An isoleucine on a helix of the target, Mobile element protein, has three aromatic side chains from an antibody Fv gathered around it. The mutants below vary the antibody around this site. All structures and binding changes are computed by a model that evaluates predicted interfaces; none is measured.

Target: MRARRNKTVAQQCRYYGIENIYDYMVSVYINGNITPFREMYKELCTDAQRLFIDYIFDEVPRVYHQEIIRATI

Starting antibody: VH: QVQLVQSGAEVKKPGASVKVSCKGSGYRFTFYNIHWVRQAPGQRLEWIGEIDPLDGIAKYNQKFKGRVTLTVDISASTAYMELSSLRSEDTAVYYCARLGFLLGVHSLGIWGQGTLVTVSS VL: DVVMTQSPLSLPVTPGEPASISCRSSQSLVDSFGNNQLNWYLQKPGQSPQLLIYGASNRASGVPDRFSGSGSGTDFTLKISRVEAEDVGVYYCMQSLQLPFTFGQGTKVEIK

Backbone model:
């Protein structure tokens, strides 16, 4: 089975039917859905992944920074 | 600075409906599910339901048998709980609370101040 | 539904004395990742509940270190090493393993 990979932010928004994919990914993690969170991250292209990490530091409460980043590994 | 502020106390007659609001501030409203919990006088806390603000999907305690409707208005950062067909045993303080997930544990870490709903004939 | 049972239901204490509250669940609260989905709350008179302990043993932000939690599976304990006047209120355990979330009956801690 072949997972969809290397998606831009726009492609990921269309794939999941979500207006703001980074908000969605953070919400998925904060509600305890670690496996779906990791899958959504791995589906992003490298540039979108880097922008997500920047987004975490800019927009997500500091208490979550280390554990969300660890979940992306 | 992170807070949930609820609407004021309500007095209702049996058979009526009540809608309680819960406004979140100081955080990204769509990041966290909102839960509703009530406490009748002298009784333990009772879970009513939860709603995900991002997609509007709610889950309910079966005990309420479709009398409860949870909604959100993302643009107002506000969650609502509507309870219909009120009975005297629905007299309680109703709380909204924000669900967190930290170190693998779900907890209700931020609570509104509570809304007293009194149902009397 | 998971049934949560607390003891004692009433706990009069003298300031400076320790207090211990027990909570038992009708089934194990350990999730598939090994975390205990057990939380402790204090409801001070006239206030909403406030989180004290999450995951059986982790203190919430701003909670004094005189509060400690322990236990795993079905048996959990909240301890207050030296009760202060501001600690009066009703203490609840809550399971967050499955919906509906369920609470214990509460333990009323009061100054005697």
């Amino acid at each position: 089975m072949r997972a969809r990979r290397n998606k831009t932010v726009a492609q990921q928004c269309r794939y999941y039917g979500i207006e703001n994919i980074y908000d969605y990914m953070v919400s998925v993690y904060i509600n305890g859905n670690i496996t779906p969170f990791r899958e959504m991250y791995k589906e992003l292209c490298t540039d979108a992944q880097r922008l997500f990490i920047d987004y975490i530091f800019d927009e997500v409460p500091r208490v979550y920074h280390q554990e969300i980043i660890r979940a992306t590994i | 600075q992170v807070q949930l502020v609820q609407s004021g106390a309500e007095v209702k007659k049996p058979g009526a409906s009540v809608k309680v609001s819960c406004k979140g501030s100081g955080y990204r409203f769509t990041f966290y599910n909102i839960h509703w919990v009530r406490q009748a006088p002298g009784q333990r806390l009772e879970w009513i339901g939860e709603i995900d603000p991002l997609d509007g999907i709610a889950k309910y305690n079966q005990k309420f048998k479709g009398r409860v409707t949870l909604t959100v208005d993302i643009s107002a950062s506000t969650a609502y709980m509507e309870l219909s067909s009120l009975r005297s045993e629905d007299t309680a303080v109703y709380y909204c609370a924000r669900l967190g997930f930290l170190l693998g544990v779900h907890s209700l870490g931020i609570w509104g101040q509570g809304t007293l709903v009194t149902v009397s004939s | 539904d998971v049934v949560m049972t607390q003891s004692p239901l009433s706990l009069p204490v003298t300031p400076g004395e320790p207090a211990s509250i027990s909570c038992r669940s009708s089934q194990s609260l350990v999730d598939s990742f090994g975390n205990n989905q057990l939380n402790w709350y204090l409801q001070k008179p006239g206030q909403s509940p406030q989180l004290l302990i999450y995951g059986a043993s982790n203190r919430a932000s701003g909670v004094p270190d005189r509060f400690s939690g322990s236990g795993s599976g079905t048996d959990f304990t909240l301890k207050i090493s030296r009760v202060e006047a501001e600690d009066v209120g009703v203490y609840y355990c809550m399971q967050s393993l499955q919906l509906p979330f369920t609470f214990g009956q509460g333990t009323k801690v009061e100054i005697k």

Numbering runs sequentially along each chain and follows no antibody scheme. Antibody residues are marked heavy or light. That isoleucine is target Ile30, and its partners are heavy Phe31, Tyr32 and Phe101. Nearby, heavy Asn33 hydrogen-bonds to target Asn31, and heavy Arg28 pairs with target Asp23 and Glu59. Each mutant is made from, and compared with, the best design so far, called the incumbent.

## Mutant 1

Q: What does heavy Gly100Asp, in CDR-H3, do to binding?

A: It is predicted to be beneficial. Like the glycine, the aspartate only grazes target Ile30 and Tyr64, so contacts do not explain the gain. Replacing a flexible glycine may steady the loop. This mutant becomes the incumbent.

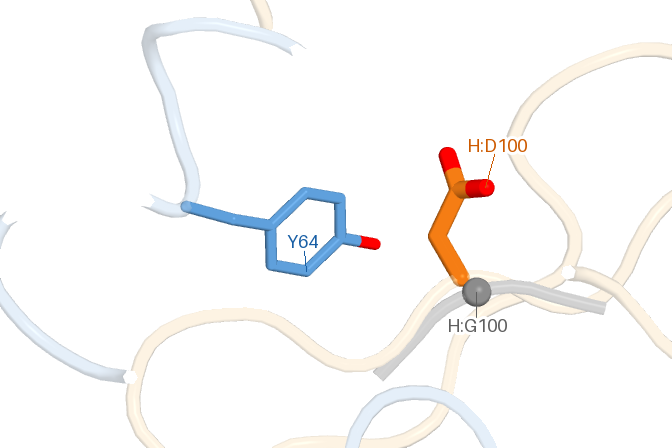
Heavy Gly100Asp beside target Tyr64, with the old side chain gray, the new one orange and the target blue. Each close-up shows one of several predicted models, with close polar atoms joined by dashes; the description keeps to bonds found in a majority of the models.

## Mutant 2

Q: How does heavy His106Lys, further along CDR-H3, fare?

A: Predicted affinity is higher. The histidine hydrogen-bonds to the backbone of target Asn31, whereas the lysine merely brushes Asn31 and Gly32. The benefit may lie with its neighbours: heavy Phe31 gains a backbone hydrogen bond to target Asn31 and contact with target Pro61, and heavy Leu99 settles against Asn31. Heavy Thr30, however, loses its backbone hydrogen bond to target Ser27. The mutation is kept.

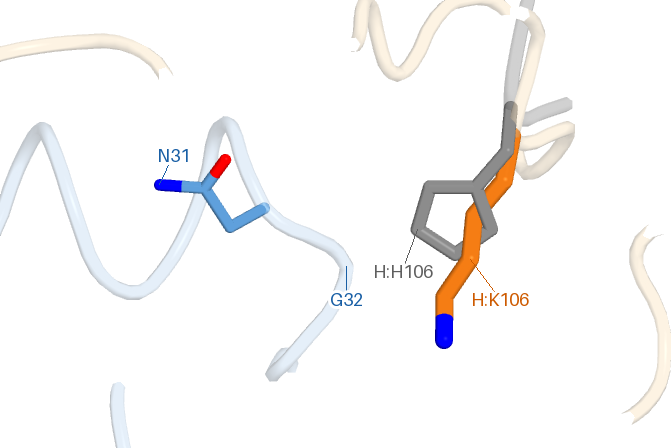
Heavy His106Lys with target Asn31 and Gly32.

## Mutant 3

Q: What follows from heavy Tyr32Ile in CDR-H1?

A: The mutant ranks far lower and is set aside. Tyrosine lies against both target Ile30 and Tyr64, while isoleucine reaches only Ile30. The backbone of heavy Phe101 also loses its hydrogen bond to Tyr64, though that of heavy Phe31 gains one to target Ser27. A short, branched side chain seems a poor substitute for the ring.

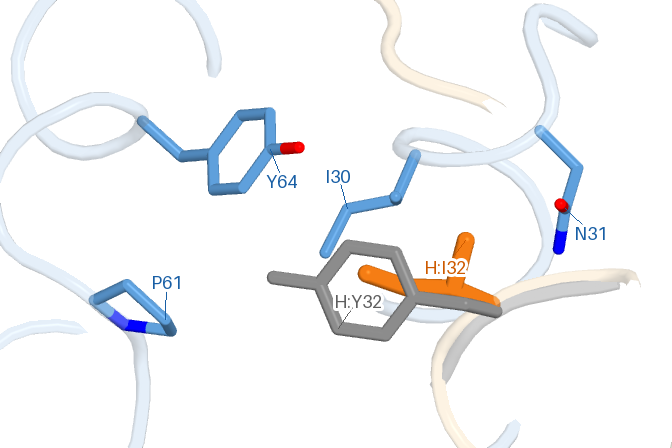
Heavy Tyr32Ile among target Ile30, Asn31, Pro61 and Tyr64.

## Mutant 4

Q: Heavy Phe101Leu makes a CDR-H3 side chain aliphatic. With what effect?

A: It is predicted to impair binding. Leucine retains contact with target Tyr29, Ile30 and Gly32 but misses Ile34, and its backbone bonds to that of Ile30 in place of Tyr64. Heavy Leu102 also comes away from target Val63 and Tyr64, and heavy Leu103 loses a backbone hydrogen bond to target Glu67, suggesting that the loop shifts. The phenylalanine stays.

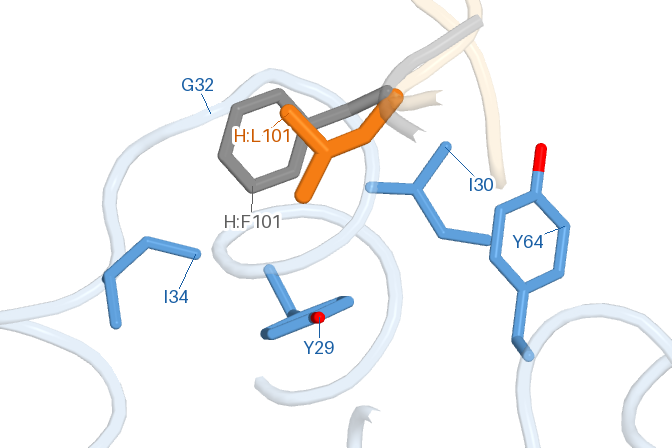
Heavy Phe101Leu with target Tyr29, Ile30, Gly32, Ile34 and Tyr64.

## Mutant 5

Q: What happens when heavy Leu99Asn brings an amide into CDR-H3?

A: The change is predicted to be neutral. Packing against target Asn31 gives way to hydrogen bonds with Asn31 and the Ile30 backbone, and heavy Asp100 gains one to target Tyr64. Meanwhile heavy Phe31 and Phe101 lose their backbone bonds to target Asn31 and Tyr64, respectively. Gains and losses plausibly cancel, and the incumbent stands.

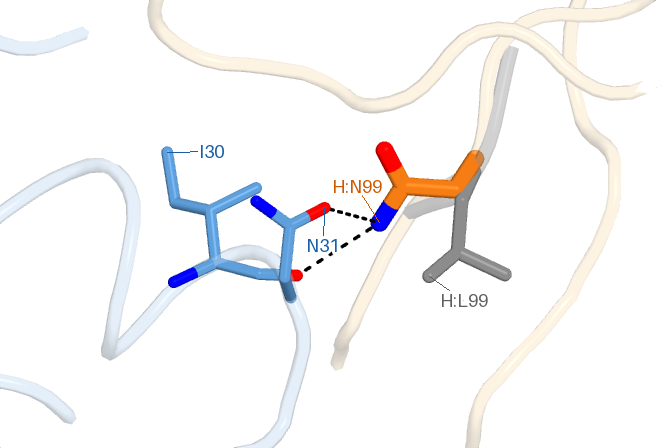
Heavy Leu99Asn next to target Ile30 and Asn31.

## Mutant 6

Q: Where does heavy Phe101Val rank?

A: Far lower, and it is discarded. The phenylalanine covers target Tyr29, Ile30, Gly32 and Ile34, but the valine mutant cannot be placed on the target with confidence, so there are no new contacts to compare. Branching close to the backbone may suit this loop badly.

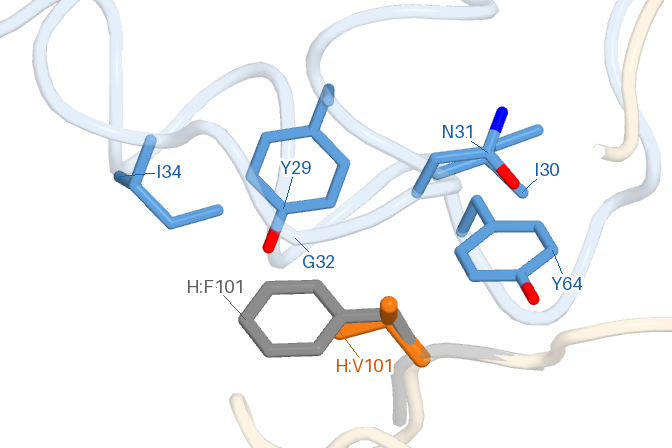
Heavy Phe101Val with target Tyr29, Ile30, Gly32, Ile34 and Tyr64.

## Mutant 7

Q: What about light Phe33Leu, in CDR-L1?

A: Predicted affinity is about the same. The ring rests on target Ile34, which leucine scarcely reaches, so this particular contact appears to contribute little. The mutation is not carried forward.

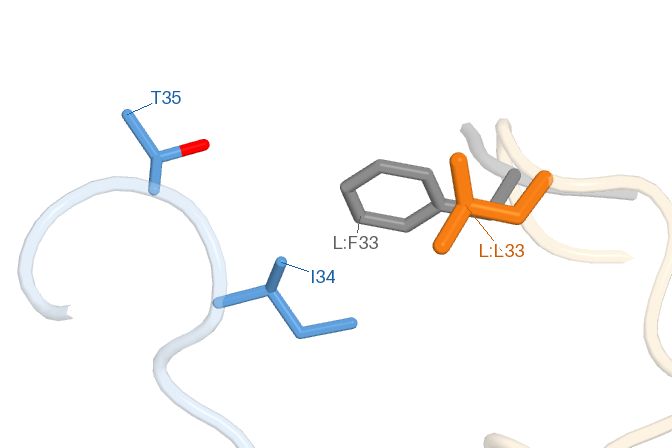
Light Phe33Leu near target Ile34 and Thr35.

## Mutant 8

Q: Heavy Asp100Ile exchanges a charge for a hydrophobic group. What results?

A: It is predicted to be deleterious. Both residues make only glancing contact with target Ile30 and Tyr64, and heavy Lys106 even gains packing against target Gly32, so the contacts leave the loss unexplained. With aspartate ahead of both glycine and isoleucine, the loop may prefer a small polar side chain here. Aspartate remains.

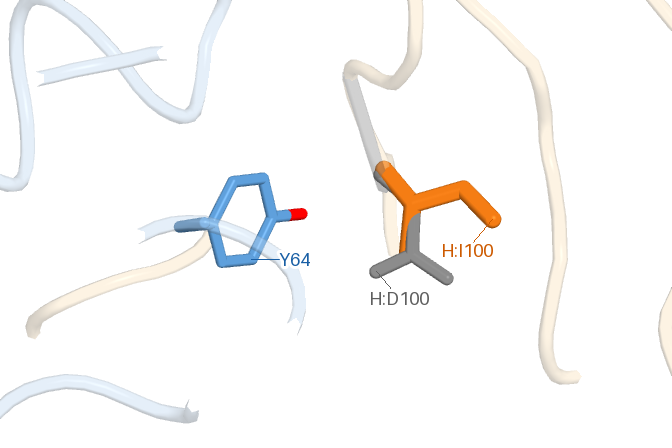
Heavy Asp100Ile beside target Tyr64.

## Mutant 9

Q: How does binding respond to heavy Phe101Pro?

A: Predicted affinity is much lower, and the incumbent holds. Of the four target residues under the ring, proline keeps only Ile30. It has no backbone NH to donate, and the hydrogen bond to target Tyr64 disappears. So do those from heavy Arg28 to target Tyr55 and heavy Leu103 to target Glu67. Proline's rigidity probably distorts the loop.

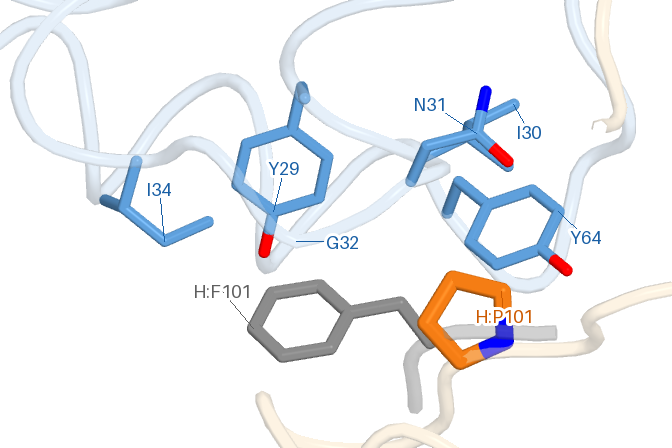
Heavy Phe101Pro among target Tyr29, Ile30, Gly32, Ile34 and Tyr64.

## Mutant 10

Q: What does the flexible side chain of heavy Tyr32Met bring?

A: It is predicted to impair binding severely. Methionine still touches target Ile30 and Tyr64, and heavy Asp100 gains a hydrogen bond to Tyr64, so the contacts alone do not account for the drop. A flat, rigid ring may fit these partners in a way that neither methionine nor isoleucine can. Tyrosine is retained.

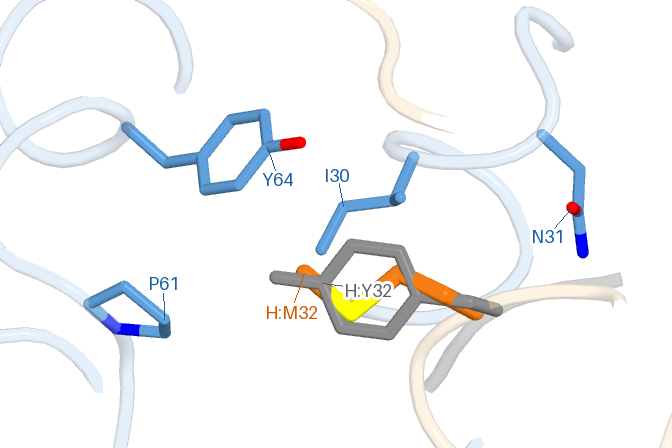
Heavy Tyr32Met with target Ile30, Asn31, Pro61 and Tyr64.

## Mutant 11

Q: Heavy Leu102Trp adds bulk to CDR-H3. How does it compare?

A: It ranks lower and is dropped. Leucine nestles against target Val63 and Tyr64, whereas tryptophan keeps Tyr64 but trades Val63 for Glu67. The indole may be too large for the leucine's hydrophobic spot, and a new contact between heavy Leu54 and target Asp23 does not make up the difference.

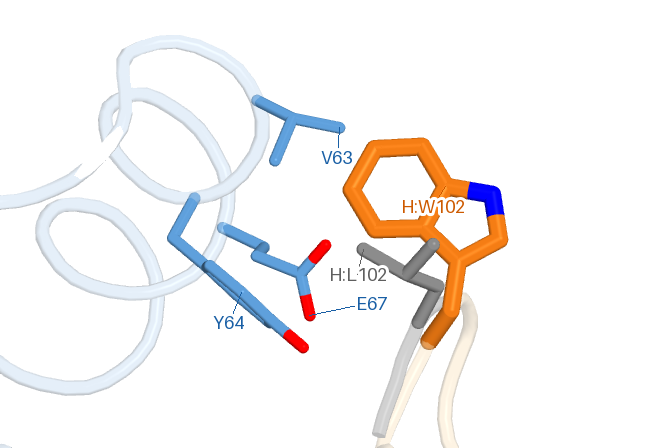
Heavy Leu102Trp alongside target Val63, Tyr64 and Glu67.

## Mutant 12

Q: What comes of heavy Asp55Leu, in CDR-H2?

A: The mutation is predicted to improve binding. The aspartate has no lasting contact with the target, while leucine joins heavy Leu54 against target Tyr24. Covering more of that aromatic ring with a nonpolar group is a likely source of the gain, and heavy Asp100 also picks up a hydrogen bond to target Tyr64. This is the new incumbent.

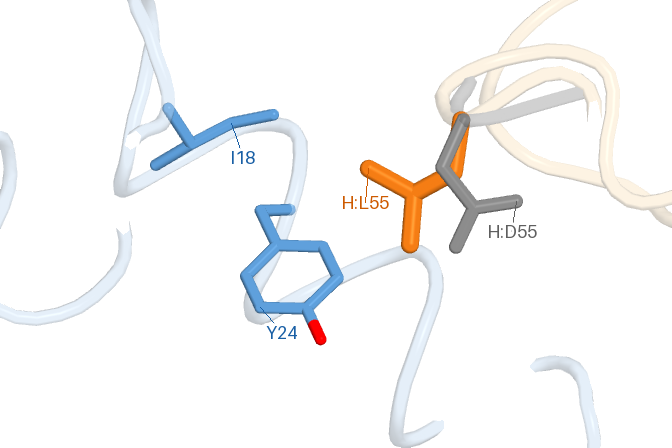
Heavy Asp55Leu near target Ile18 and Tyr24.

## Mutant 13

Q: Heavy Phe101Asn swaps a ring for a small amide. What is the outcome?

A: It is predicted to be neutral. Asparagine gives up target Ile34 but keeps contact with Ile30 and Gly32 and the backbone bond to Tyr64. It also adds hydrogen bonds to the backbones of target Tyr29 and Ile30. These may offset the lost packing, including that of heavy Tyr32 against target Tyr64. Leucine, valine and proline have no side-chain hydrogen bond to offer in exchange. The incumbent keeps phenylalanine.

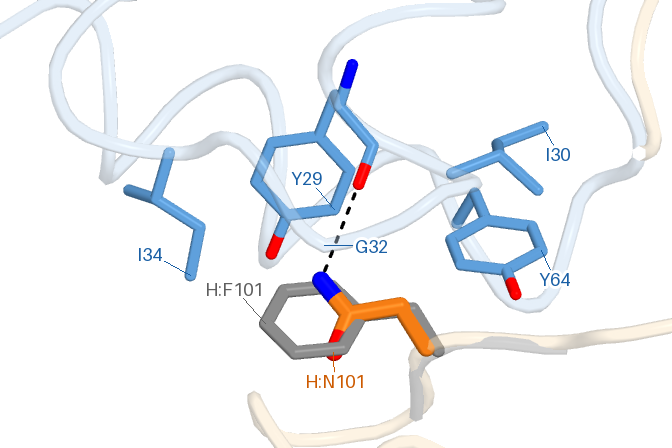
Heavy Phe101Asn with target Tyr29, Ile30, Gly32, Ile34 and Tyr64.

## Mutant 14

Q: How does heavy Asn33Ile, in CDR-H1, perform?

A: Predicted affinity is lower. Isoleucine still leans on target Asn31, but the asparagine's side-chain and backbone hydrogen bonds to it are gone, as is the one from the heavy Phe31 backbone. The target amide seems to need a polar partner at this position, and asparagine stays.

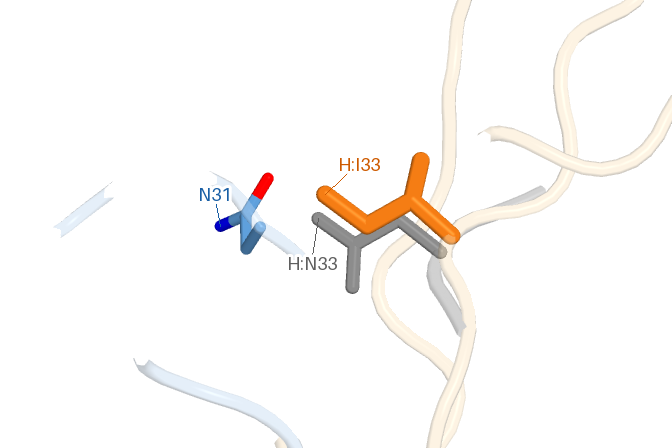
Heavy Asn33Ile facing target Asn31.

## Mutant 15

Q: Heavy Tyr32Phe removes a hydroxyl. What does that do?

A: It is predicted to be deleterious, and is not kept. Both rings contact target Ile30 and Tyr64, so no lost contact reveals the hydroxyl's role. The penalty is milder than for isoleucine or methionine, which suggests that ring and hydroxyl each contribute.

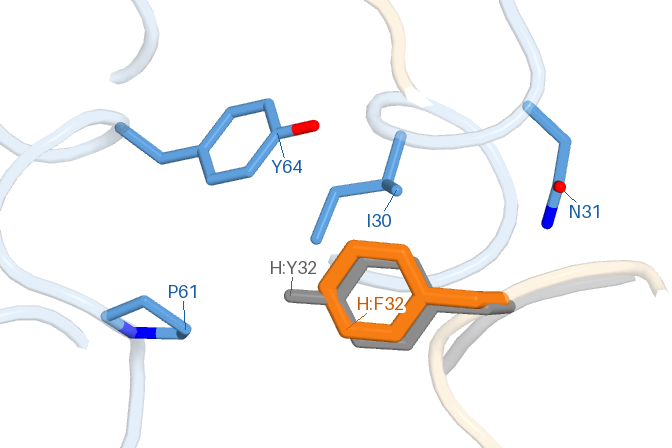
Heavy Tyr32Phe among target Ile30, Asn31, Pro61 and Tyr64.

## Mutant 16

Q: Where does heavy Arg28Phe, in CDR-H1, leave the design?

A: It ranks far lower than the incumbent, which stands. Arginine forms salt bridges with target Asp23 and Glu59 and a hydrogen bond to Tyr55, whereas phenylalanine only skims Glu59. Heavy Asp100 also loses its bond to target Tyr64. Depriving two carboxylates of their positive partner is probably the main cost.

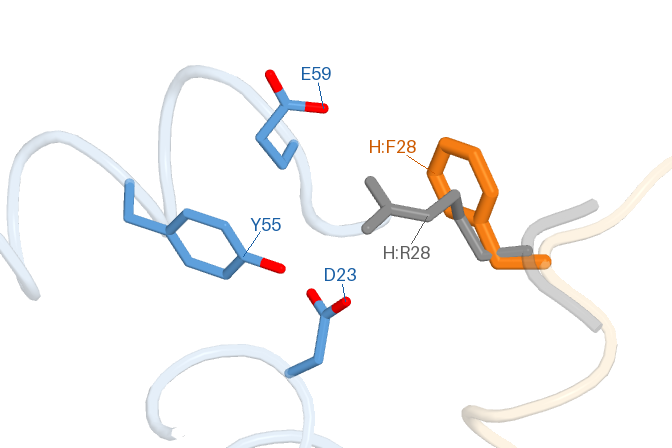
Heavy Arg28Phe with target Asp23, Tyr55 and Glu59.

## Mutant 17

Q: What does heavy Leu99Asn do now that the incumbent carries heavy Leu55?

A: Again it is predicted to be neutral. Asparagine replaces packing against target Asn31 with hydrogen bonds to Asn31 and the Ile30 backbone, this time with no losses elsewhere. The new bonds may only repay the lost packing and the cost of taking an amide out of water. Leucine remains.

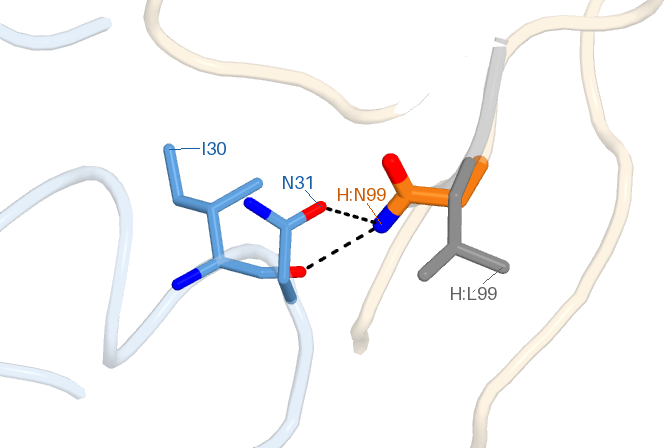
Heavy Leu99Asn beside target Ile30 and Asn31.

## Mutant 18

Q: What is the effect of heavy Phe31Thr, in CDR-H1?

A: It is predicted to impair binding. The ring spans target Asp23, Val26, Ile30, Val60 and Pro61, of which threonine reaches only Ile30. Its backbone keeps the bond to target Asn31 and adds one to Ser27, while heavy Asp100 loses its bond to target Tyr64. The lost hydrophobic coverage likely dominates, and the mutation is set aside.

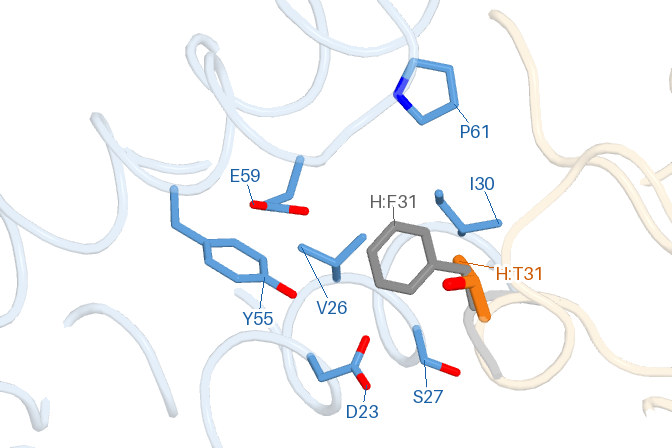
Heavy Phe31Thr with target Asp23, Val26, Ser27, Ile30 and Pro61.

## The best design and what the target favors

The best design carries heavy Gly100Asp, His106Lys and Asp55Leu, and its predicted affinity is far higher than that of the start, with a confidently modelled interface.

Final antibody: VH: QVQLVQSGAEVKKPGASVKVSCKGSGYRFTFYNIHWVRQAPGQRLEWIGEIDPLLGIAKYNQKFKGRVTLTVDISASTAYMELSSLRSEDTAVYYCARLDFLLGVKSLGIWGQGTLVTVSS VL: DVVMTQSPLSLPVTPGEPASISCRSSQSLVDSFGNNQLNWYLQKPGQSPQLLIYGASNRASGVPDRFSGSGSGTDFTLKISRVEAEDVGVYYCMQSLQLPFTFGQGTKVEIK

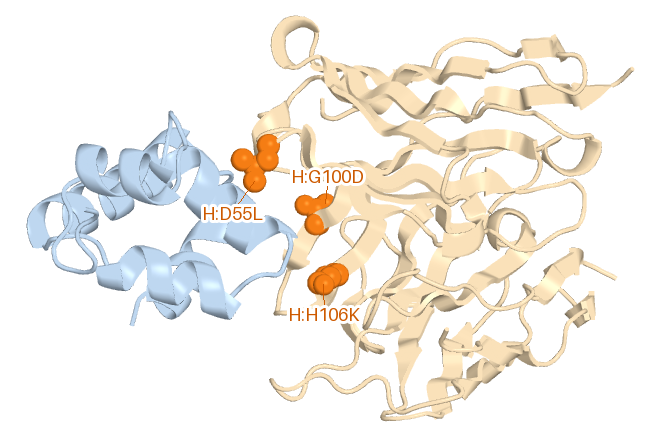
The whole final complex, with the target pale blue, the antibody pale orange and side chains that differ from the start as orange spheres.

The predictions favor an interface carried by the heavy chain. In CDR-H1, they call for arginine at 28 against target Asp23 and Glu59, and a broad hydrophobic ring at 31 over target Val26, Ile30, Val60 and Pro61. They prefer tyrosine at heavy 32 against target Ile30 and Tyr64, and a hydrogen-bonding asparagine at heavy 33 for target Asn31. In CDR-H2, leucine at 55 adds nonpolar cover for target Tyr24.

In CDR-H3, they favor aspartate at 100, leucine at 102 and lysine at 106, the last perhaps acting indirectly. Heavy 101 accepts either phenylalanine, which covers the target surface around Ile30 and Gly32, or asparagine, which bonds to the backbone there. Heavy 99 takes leucine or asparagine, and light 33 takes phenylalanine or leucine.

The changes to avoid most, by these predictions, are losing the charge at heavy 28, losing the ring at heavy 32, and placing valine or proline at heavy 101. Smaller but clear predicted penalties attend the heavy-chain mutations Phe31Thr, Tyr32Phe, Asn33Ile, Asp100Ile, Phe101Leu and Leu102Trp.